User: The target is a type II toxin-antitoxin system VapC family toxin from an Ignavibacteria bacterium.

Target sequence: MQNILLDTHALLWFDQEPERFSPRVKKALCRKSATIFVSPVSLYELQRKLEIGKLPQAARLLENIDRRMVDYDFRFLPITARHAIVAARLDWDHRDPFDRLLVAQATEENCTIVSADQRFSQAGIHVMW

Starting minibinder: MSSKNLSEEEKEKIREIIEEIEEKLKEIDEILEETKDESIEKEALWEKFDLLMKRRKLKKMLD

The predicted pose of the binder on its target:
């Protein structure tokens, strides 16, 4: 089984412009053995940006998020107490708490992260884009 | 098509197209379960992605 975790921008791009993913990512997302996860962290980040007037295109995704998860066959990856502790302890110079939680989740749940942000590779997890 | 108001007749046509796509996706998944040929698998995954994106667009029209 292959566990895949979408970062915040990848989730939004899947909803809006999925054609922009590489052939490698497109193939990975379609494999029957793949489980595709979304973190509640990404929903928090998108909602915050929407509230301050950024990323208005996220509004419909957020309004319909439960249906989108069913339609896309995505699953939420819960944040646990261990994920929070691991995120705080990461030996990684990147300080963004949202990204640190995603890395902690990916590490503990053996996920590859789909992200254009190369900094995730520096945290010791597999990244594809 | 954007997320605008659709008539009930238009929505029903969209649901029929989605159902046709779901039948095709089921057939593609059966091929993926059975094949060990990498060329067949690659083409099936490509077609699956395209159909999923079409279904995604259609389902968004029903928002």
């Amino acid at each position: 089984m292959q566990n895949i975790l979408l970062d915040t921008h990848a989730l939004l791009w899947f909803d809006q412009e999925p054609e922009r993913f590489s052939p490698r990512v497109k193939k990975a997302l379609c494999r029957k053995s793949a489980t595709i996860f979304v973190s509640p962290v990404s929903l928090y980040e998108l909602q915050r940006k929407l509230e301050i007037g950024k990323l208005p295109q996220a509004a419909r995704l957020l309004e319909n998020i439960d249906r989108r998860m069913v339609d896309y066959d995505f699953r939420f990856l819960p944040i646990t107490a261990r994920h929070a502790i691991v995120a705080a302890r990461l030996d990684w110079d990147h300080r963004d708490p949202f990204d640190r939680l995603l890395v902690a989740q990916a590490t503990e749940e053996n996920c590859t992260i789909v992200s254009a942000d190369q900094r995730f590779s520096q945290a010791g997890i597999h990244v594809m884009w | 098509m954007s997320s605008k108001n659709l008539s009930e007749e238009e929505k029903e046509k969209i649901r029929e197209i989605i159902e046709e796509i779901e039948e095709k996706l089921k057939e593609i998944d059966e091929i993926l379960e059975e094949t060990k040929d990498e060329s067949i698998e690659k083409e099936a995954l490509w077609e699956k992605f395209d159909l999923l994106m079409k279904r995604r667009k259609l389902k968004k029209m029903l928002d």

Model: All structures and binding effects here are computed estimates, and confirming them would take experiments.

User: Is binding predicted to be lost with p.Lys48Glu in the binder?

Model: Yes, predicted binding declines, and the starting design remains the parent sequence. Lys48, in the binder's second helix, lies against target Cys30 and hydrogen-bonds to its backbone. Glutamate cannot donate that bond, which may explain the decline, but the variant's placement on the target is too uncertain to describe its contacts.

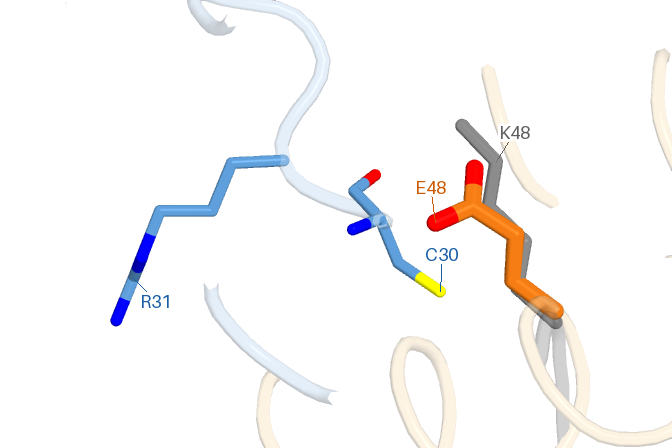
Binder p.Lys48Glu is overlaid on the earlier design's pose near target Cys30 and Arg31, with the old side chain gray, the new one orange and target residues blue. Dashes in these pictures mark polar contacts in a single prediction; the description keeps to bonds found in a majority of the models.

User: Tag the prediction for p.Trp46Leu as better, worse or a tie.

Model: Better, by a large margin, so this becomes the parent sequence. Trp46, also in the second helix, has no stable contact with the target, whereas leucine rests against target Pro23, Lys26 and Lys27. The smaller side chain probably fits the nonpolar surface formed by the proline ring and lysine stems. Binder Lys42 also now touches target Lys27, although their like charges sit close together.

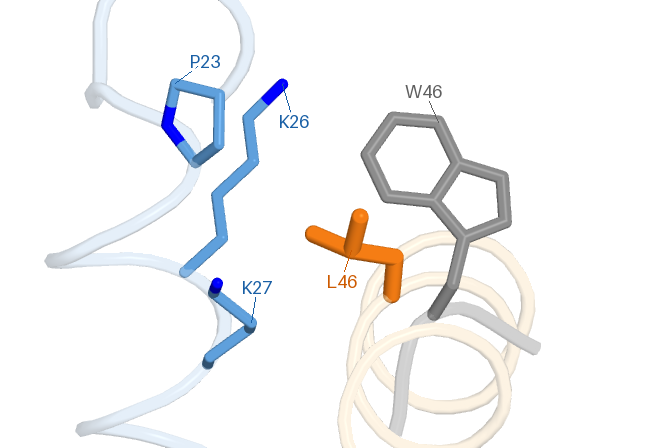
Binder p.Trp46Leu is shown with target Pro23, Lys26 and Lys27.

User: Would p.Asp63Glu be expected to bind less well than the parent sequence?

Model: No, about as well, and it is not kept. Asp63, the binder's last residue, forms salt bridges with target Arg67 and Arg68. Glutamate pairs with target Arg60 and Arg68 instead and touches Asn64. This arginine cluster seems to accept either acid.

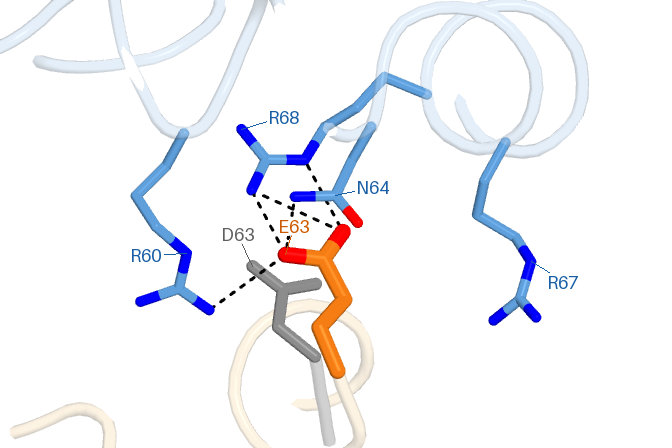
Binder p.Asp63Glu is shown with target Arg60, Asn64, Arg67 and Arg68.

User: Does p.Phe49Trp reduce the modelled affinity?

Model: No, modelled affinity increases, and the mutation joins the parent sequence. Phe49, in the second helix, contacts target Pro18, Lys26 and Cys30. Tryptophan keeps these and also reaches Phe14, Phe21 and Leu29, so its larger ring probably fills this hydrophobic patch more completely. The gain comes even though binder Leu46 loses touch with target Pro23 and Lys26, and binder Lys4 nears the similarly charged target Arg60.

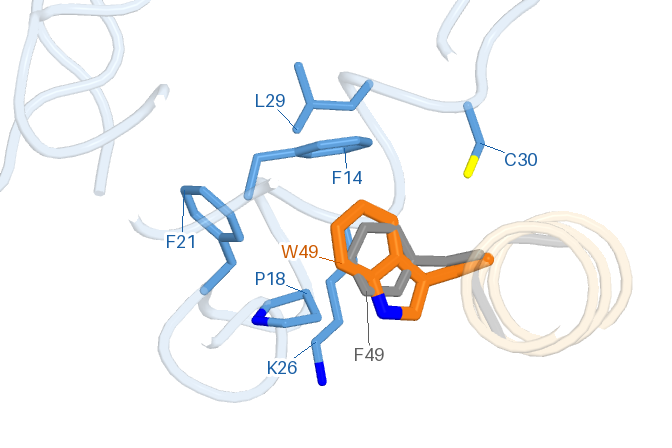
Binder p.Phe49Trp is shown with target Phe14, Pro18, Phe21, Lys26, Leu29 and Cys30.

User: With Trp49 in place, would p.Asp63Glu tighten or loosen the predicted grip?

Model: Neither, likely, so Asp63 stays. Here aspartate pairs with target Arg60, Arg67 and Arg68. Glutamate gives up Arg67 and adds contact with Asn64. Binder Lys59 also loses its backbone hydrogen bond to target Arg67, and binder Lys60 approaches the positive charge of target Arg68, with little apparent net effect.

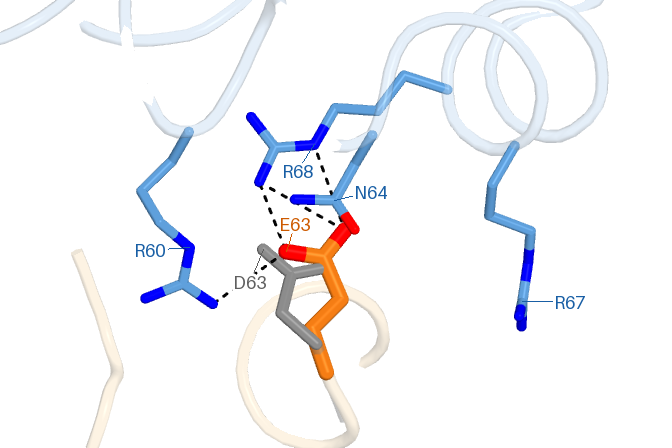
Binder p.Asp63Glu appears beside target Arg60, Asn64, Arg67 and Arg68.

User: Evaluate p.Met53His against the parent sequence.

Model: It is predicted to underperform badly and is set aside. Met53, in the second helix, lies against target Phe14 and Pro18, while histidine reaches only Pro18. Nearby, binder Arg56 comes to rest on Phe14 but loses its Pro18 contact and its hydrogen bonds to the backbone of target Phe14 and Asp15. The cost may therefore reflect both poorer packing at position 53 and disturbance of this particular neighbour.

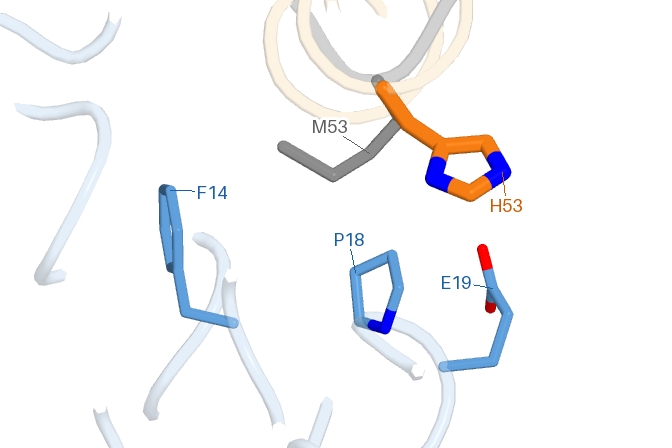
Binder p.Met53His is shown with target Phe14, Pro18 and Glu19.

User: Do the predictions show binding lost with p.Ser2Arg?

Model: No, predicted binding is preserved, and the parent sequence stays as it is. Position 2 lies in the binder's opening loop, where neither serine nor arginine contacts the target consistently. The added charge seems to have nothing to act on.

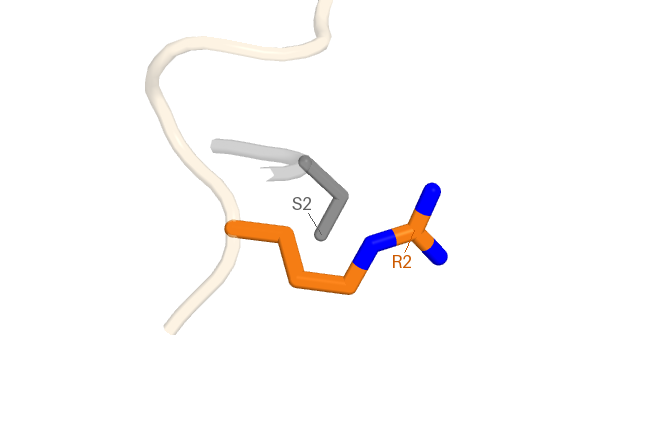
Binder p.Ser2Arg is shown, with no target residue near enough to draw.

User: Is p.Lys42Asp/p.Met53His/p.Arg56Phe/p.Lys59Leu predicted to be better, worse or a tie?

Model: Better, and all four mutations enter the parent sequence. All lie in the second helix. Asp42 keeps the contact with target Lys27 and turns a like-charge pairing into a salt bridge. His53 now touches both target Phe14 and Pro18, as methionine did. Phe56 gives up arginine's backbone hydrogen bonds and Pro18 contact, and lies against target Phe14 and Tyr72, a natural setting for an aromatic ring. Leu59 still touches target Asp71, without lysine's salt bridge to it or the backbone bond to Arg67.

Elsewhere, binder Leu46 regains target Pro23 and Lys26, Lys4 no longer crowds target Arg60, and Arg55 loses its hydrogen bond to the backbone of target Asp71. No single mutation can take the credit. Since His53 fares so poorly alone, its effect seems to depend on its surroundings, perhaps on Phe56.

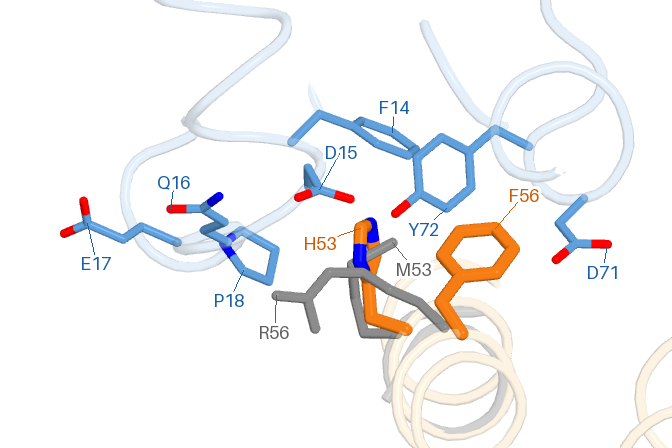
Binder p.Arg56Phe and p.Met53His are shown with target Phe14, Asp15, Gln16, Glu17, Pro18, Asp71 and Tyr72.

User: Would p.Ser2Ala/p.Leu45Asn/p.Leu46Glu/p.Phe56Leu bind less well in the model?

Model: Yes, far less well in the model, so none is kept. Binder Leu45 spans target Lys27, Cys30 and Arg31, while asparagine retains only Lys27. Glu46 trades leucine's packing for a salt bridge with target Lys26. Leu56 still contacts target Phe14 and Tyr72 and adds Asp71, and Ala2 loses only a glancing contact with target Arg60.

Binder Glu41 gains a salt bridge with target Lys27 and binder Arg55 regains its bond to target Asp71, while binder Asp42 packs less against Lys27. Making both leucines polar is a plausible cause of the drop, though the mutations' effects cannot be separated.

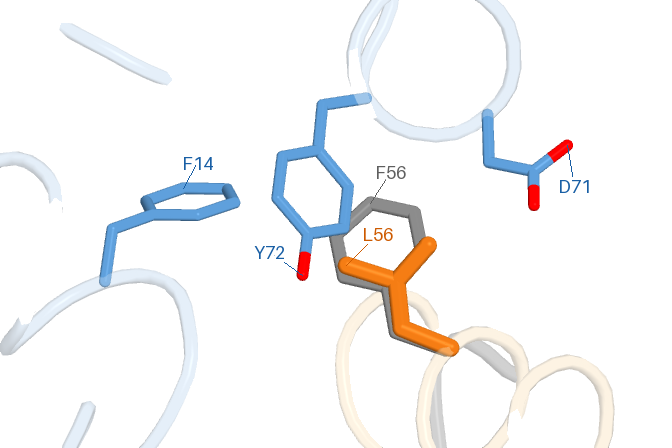
Binder p.Phe56Leu is shown with target Phe14, Asp71 and Tyr72.

User: Does p.Glu33Ile/p.Lys60Arg/p.Leu62Ile/p.Asp63Asn reduce the computed affinity?

Model: Yes, computed affinity decreases, and the parent sequence stands. In the first helix, Ile33 loses glutamate's salt bridge to target Lys32, which binder Asp29 now touches. Binder Lys60 forms a salt bridge and a backbone hydrogen bond with target Asp15 and leans on Arg68. Arginine keeps the salt bridge and packing, but hydrogen-bonds to target Tyr72 instead and brings its charge close to Arg68.

Ile62 loses a faint contact with target Arg67. Neutral Asn63 touches Arg67 but forfeits the salt bridges to target Arg60 and Arg68. A poorer charge match with these arginines may be responsible, although no mutation is isolated here.

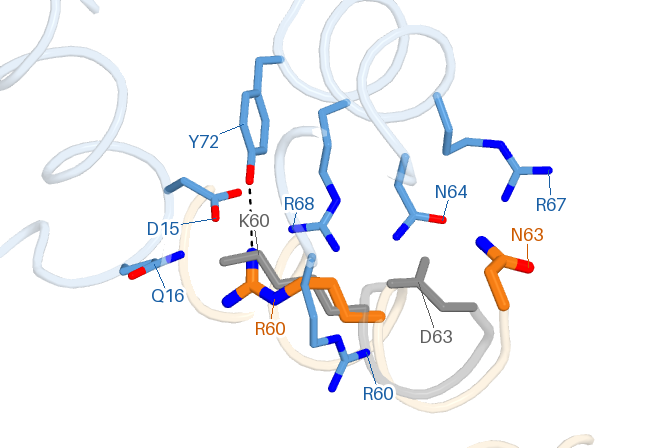
Binder p.Lys60Arg and p.Asp63Asn are shown with target Asp15, Gln16, Arg60, Asn64, Arg67, Arg68 and Tyr72.

User: On the current parent sequence, is p.Asp63Glu expected to tighten or loosen the grip?

Model: Neither, most likely, and Asp63 is retained. Both acids pair with target Arg60 and Arg68. Glutamate adds contact with target Asn64, while binder Lys60 ends up near the like charge of Arg68. Side-chain length again appears to matter little here.

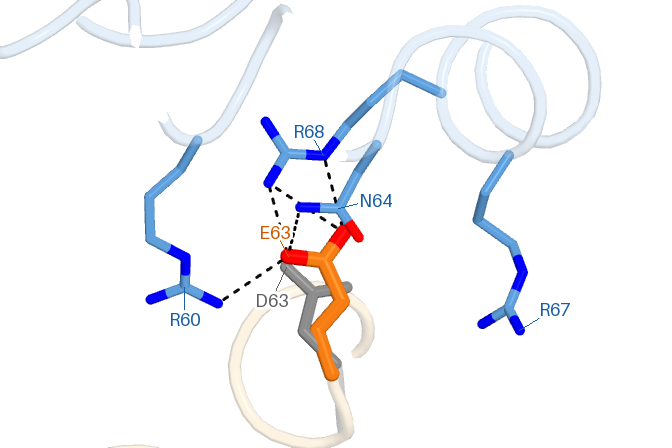
Binder p.Asp63Glu is drawn among target Arg60, Asn64, Arg67 and Arg68.

User: How does p.Glu41Arg compare with the parent sequence?

Model: It is predicted to match it and is not adopted. Glu41, in the second helix, forms a salt bridge with target Arg31 in the starting design but only grazes it in the current parent sequence. Arginine makes no lasting contact, so reversing the charge probably sacrifices little.

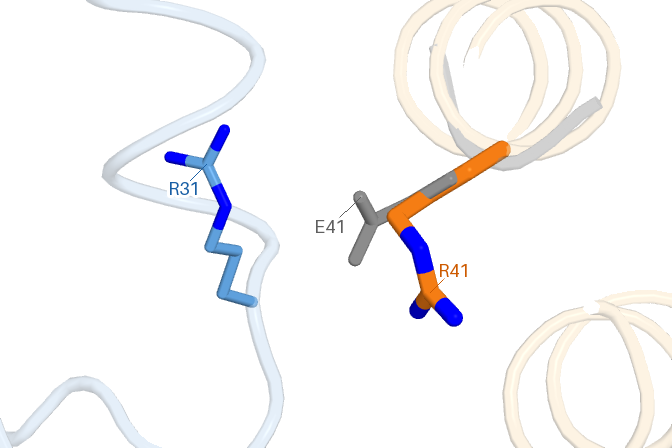
Binder p.Glu41Arg is shown with target Arg31.

User: Is predicted binding lost with p.Glu33Tyr?

Model: No, it is preserved in the prediction, and Glu33 stays. Tyrosine loses the salt bridge to target Lys32 and finds no steady replacement. That ion pair appears dispensable, which suggests that the earlier decline with Ile33 owes more to the accompanying mutations.

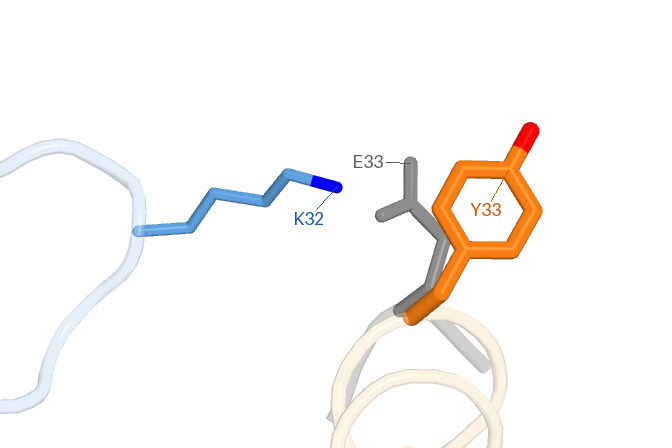
Binder p.Glu33Tyr is shown with target Lys32.

User: Tag p.Leu45Glu with its predicted outcome: better, worse or tie.

Model: Worse, so Leu45 remains. Leucine lies against target Lys27, Cys30 and Arg31. Glutamate still touches Lys27 and Cys30, and replaces the packing on Arg31 with a salt bridge. The likely lesson is that this site favors a nonpolar side chain despite the positive charges around it, as an ion pair may not repay the cost of stripping water from a carboxylate.

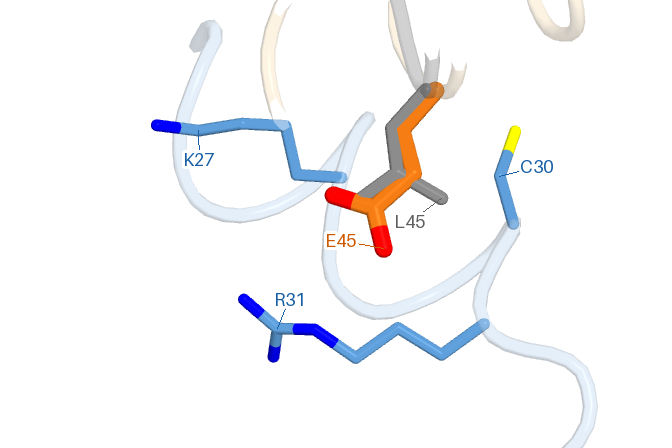
Binder p.Leu45Glu is shown with target Lys27, Cys30 and Arg31.

User: Would p.Ser3Asn/p.Lys48Ala/p.Phe56Tyr/p.Lys60Ile be expected to bind less well than the parent sequence?

Model: Yes, it is expected to bind less well and is dropped. Ala48 loses the hydrogen bond to target Cys30 and only brushes that residue. Ile60 still touches target Arg68 and gains a backbone hydrogen bond to target Arg60, but loses both polar links to Asp15. Tyr56 keeps phenylalanine's contacts with target Phe14 and Tyr72, Asn3 loses a marginal contact with target Arg60, and binder Asp29 gains a salt bridge to target Lys32. Removing the lysines is the likeliest cause, though their individual shares are unknown.

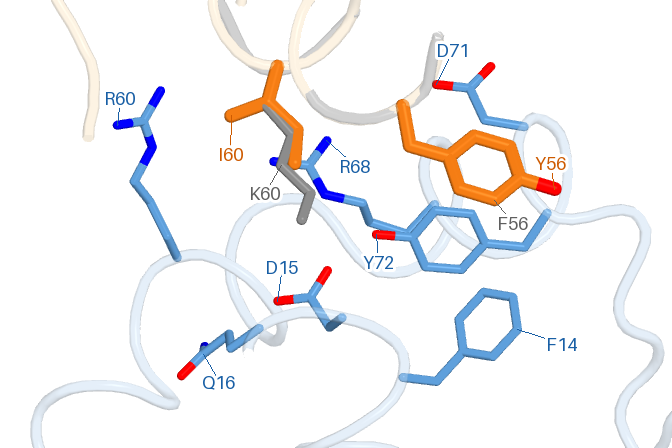
Binder p.Lys60Ile and p.Phe56Tyr are shown with target Phe14, Asp15, Gln16, Arg60, Arg68, Asp71 and Tyr72.

User: Does p.Glu41Arg/p.Leu46His/p.Leu52Ala/p.Leu59Phe reduce the predicted affinity?

Model: Yes, predicted affinity falls sharply, and the parent sequence is unchanged. His46 loses leucine's hold on target Pro23, Lys26 and Lys27. Ala52 and Arg41 lose light contacts with target Cys30 and Arg31, respectively, while Phe59 touches target Asp71 as leucine does. Arg41 is neutral alone, and Leu46 brings a large gain when first introduced, so position 46 is the leading suspect, though positions 52 and 59 may contribute.

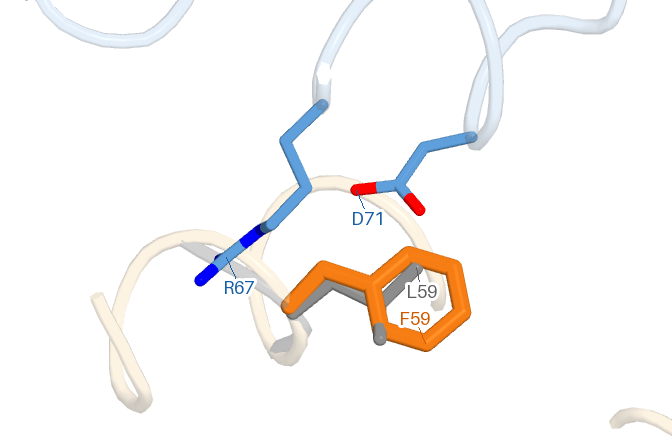
Binder p.Leu59Phe is shown with target Arg67 and Asp71.

User: Would p.Trp49Met tighten or loosen the modelled grip?

Model: It would loosen the modelled grip greatly, so Trp49 stays. Methionine reaches target Phe14, Lys26, Leu29 and Cys30 but misses Pro18 and Phe21, and binder His53 loses contact with Phe14. A renewed salt bridge between binder Glu41 and target Arg31 does not compensate. As the comparison with phenylalanine also suggests, this patch seems to need tryptophan's broad ring.

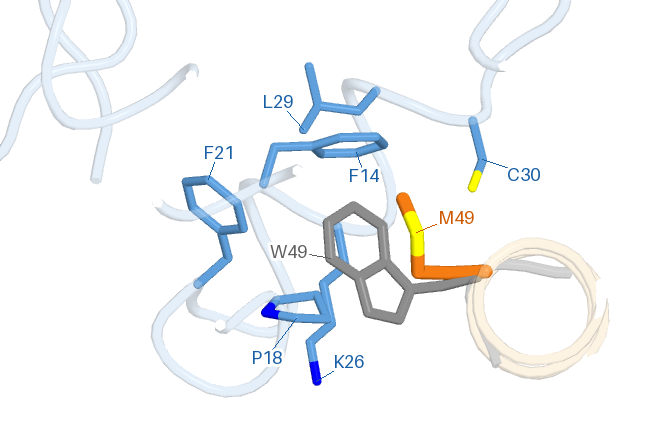
Binder p.Trp49Met is shown with target Phe14, Pro18, Phe21, Lys26, Leu29 and Cys30.

User: Which design is best overall, and what does this target want from a binder?

Model: The best carries p.Lys42Asp/p.Trp46Leu/p.Phe49Trp/p.Met53His/p.Arg56Phe/p.Lys59Leu. It is predicted to bind far better than the starting design, with a confidently modelled interface.

Final sequence: MSSKNLSEEEKEKIREIIEEIEEKLKEIDEILEETKDESIEDEALLEKWDLLHKRFKLLKMLD

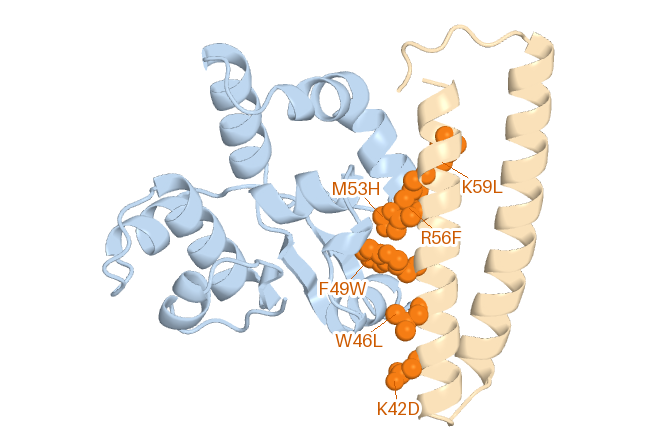
The whole final complex is shown with the target pale blue, the binder pale orange and side chains that differ from the start as orange spheres.

The predictions favor a nonpolar face on the binder's second helix: Trp49 in the patch around target Phe14, Pro18, Phe21 and Leu29, Leu46 against target Pro23, Lys26 and Lys27, and Leu45 against target Lys27, Cys30 and Arg31. Asp42 opposite target Lys27, His53 and Phe56 around target Phe14, and Leu59 on target Asp71 are supported only as a group.

Around that face, they favor Lys48 at the backbone of target Cys30 and, less certainly, Lys60 at target Asp15 and either acid at position 63 facing the target's arginines. Binder positions 2, 33 and 41 tolerate the single mutations tried. The predictions argue against a smaller side chain at 49, polar residues at 45 or 46, tryptophan at 46, glutamate at 48, and His53 introduced on its own beside Arg56.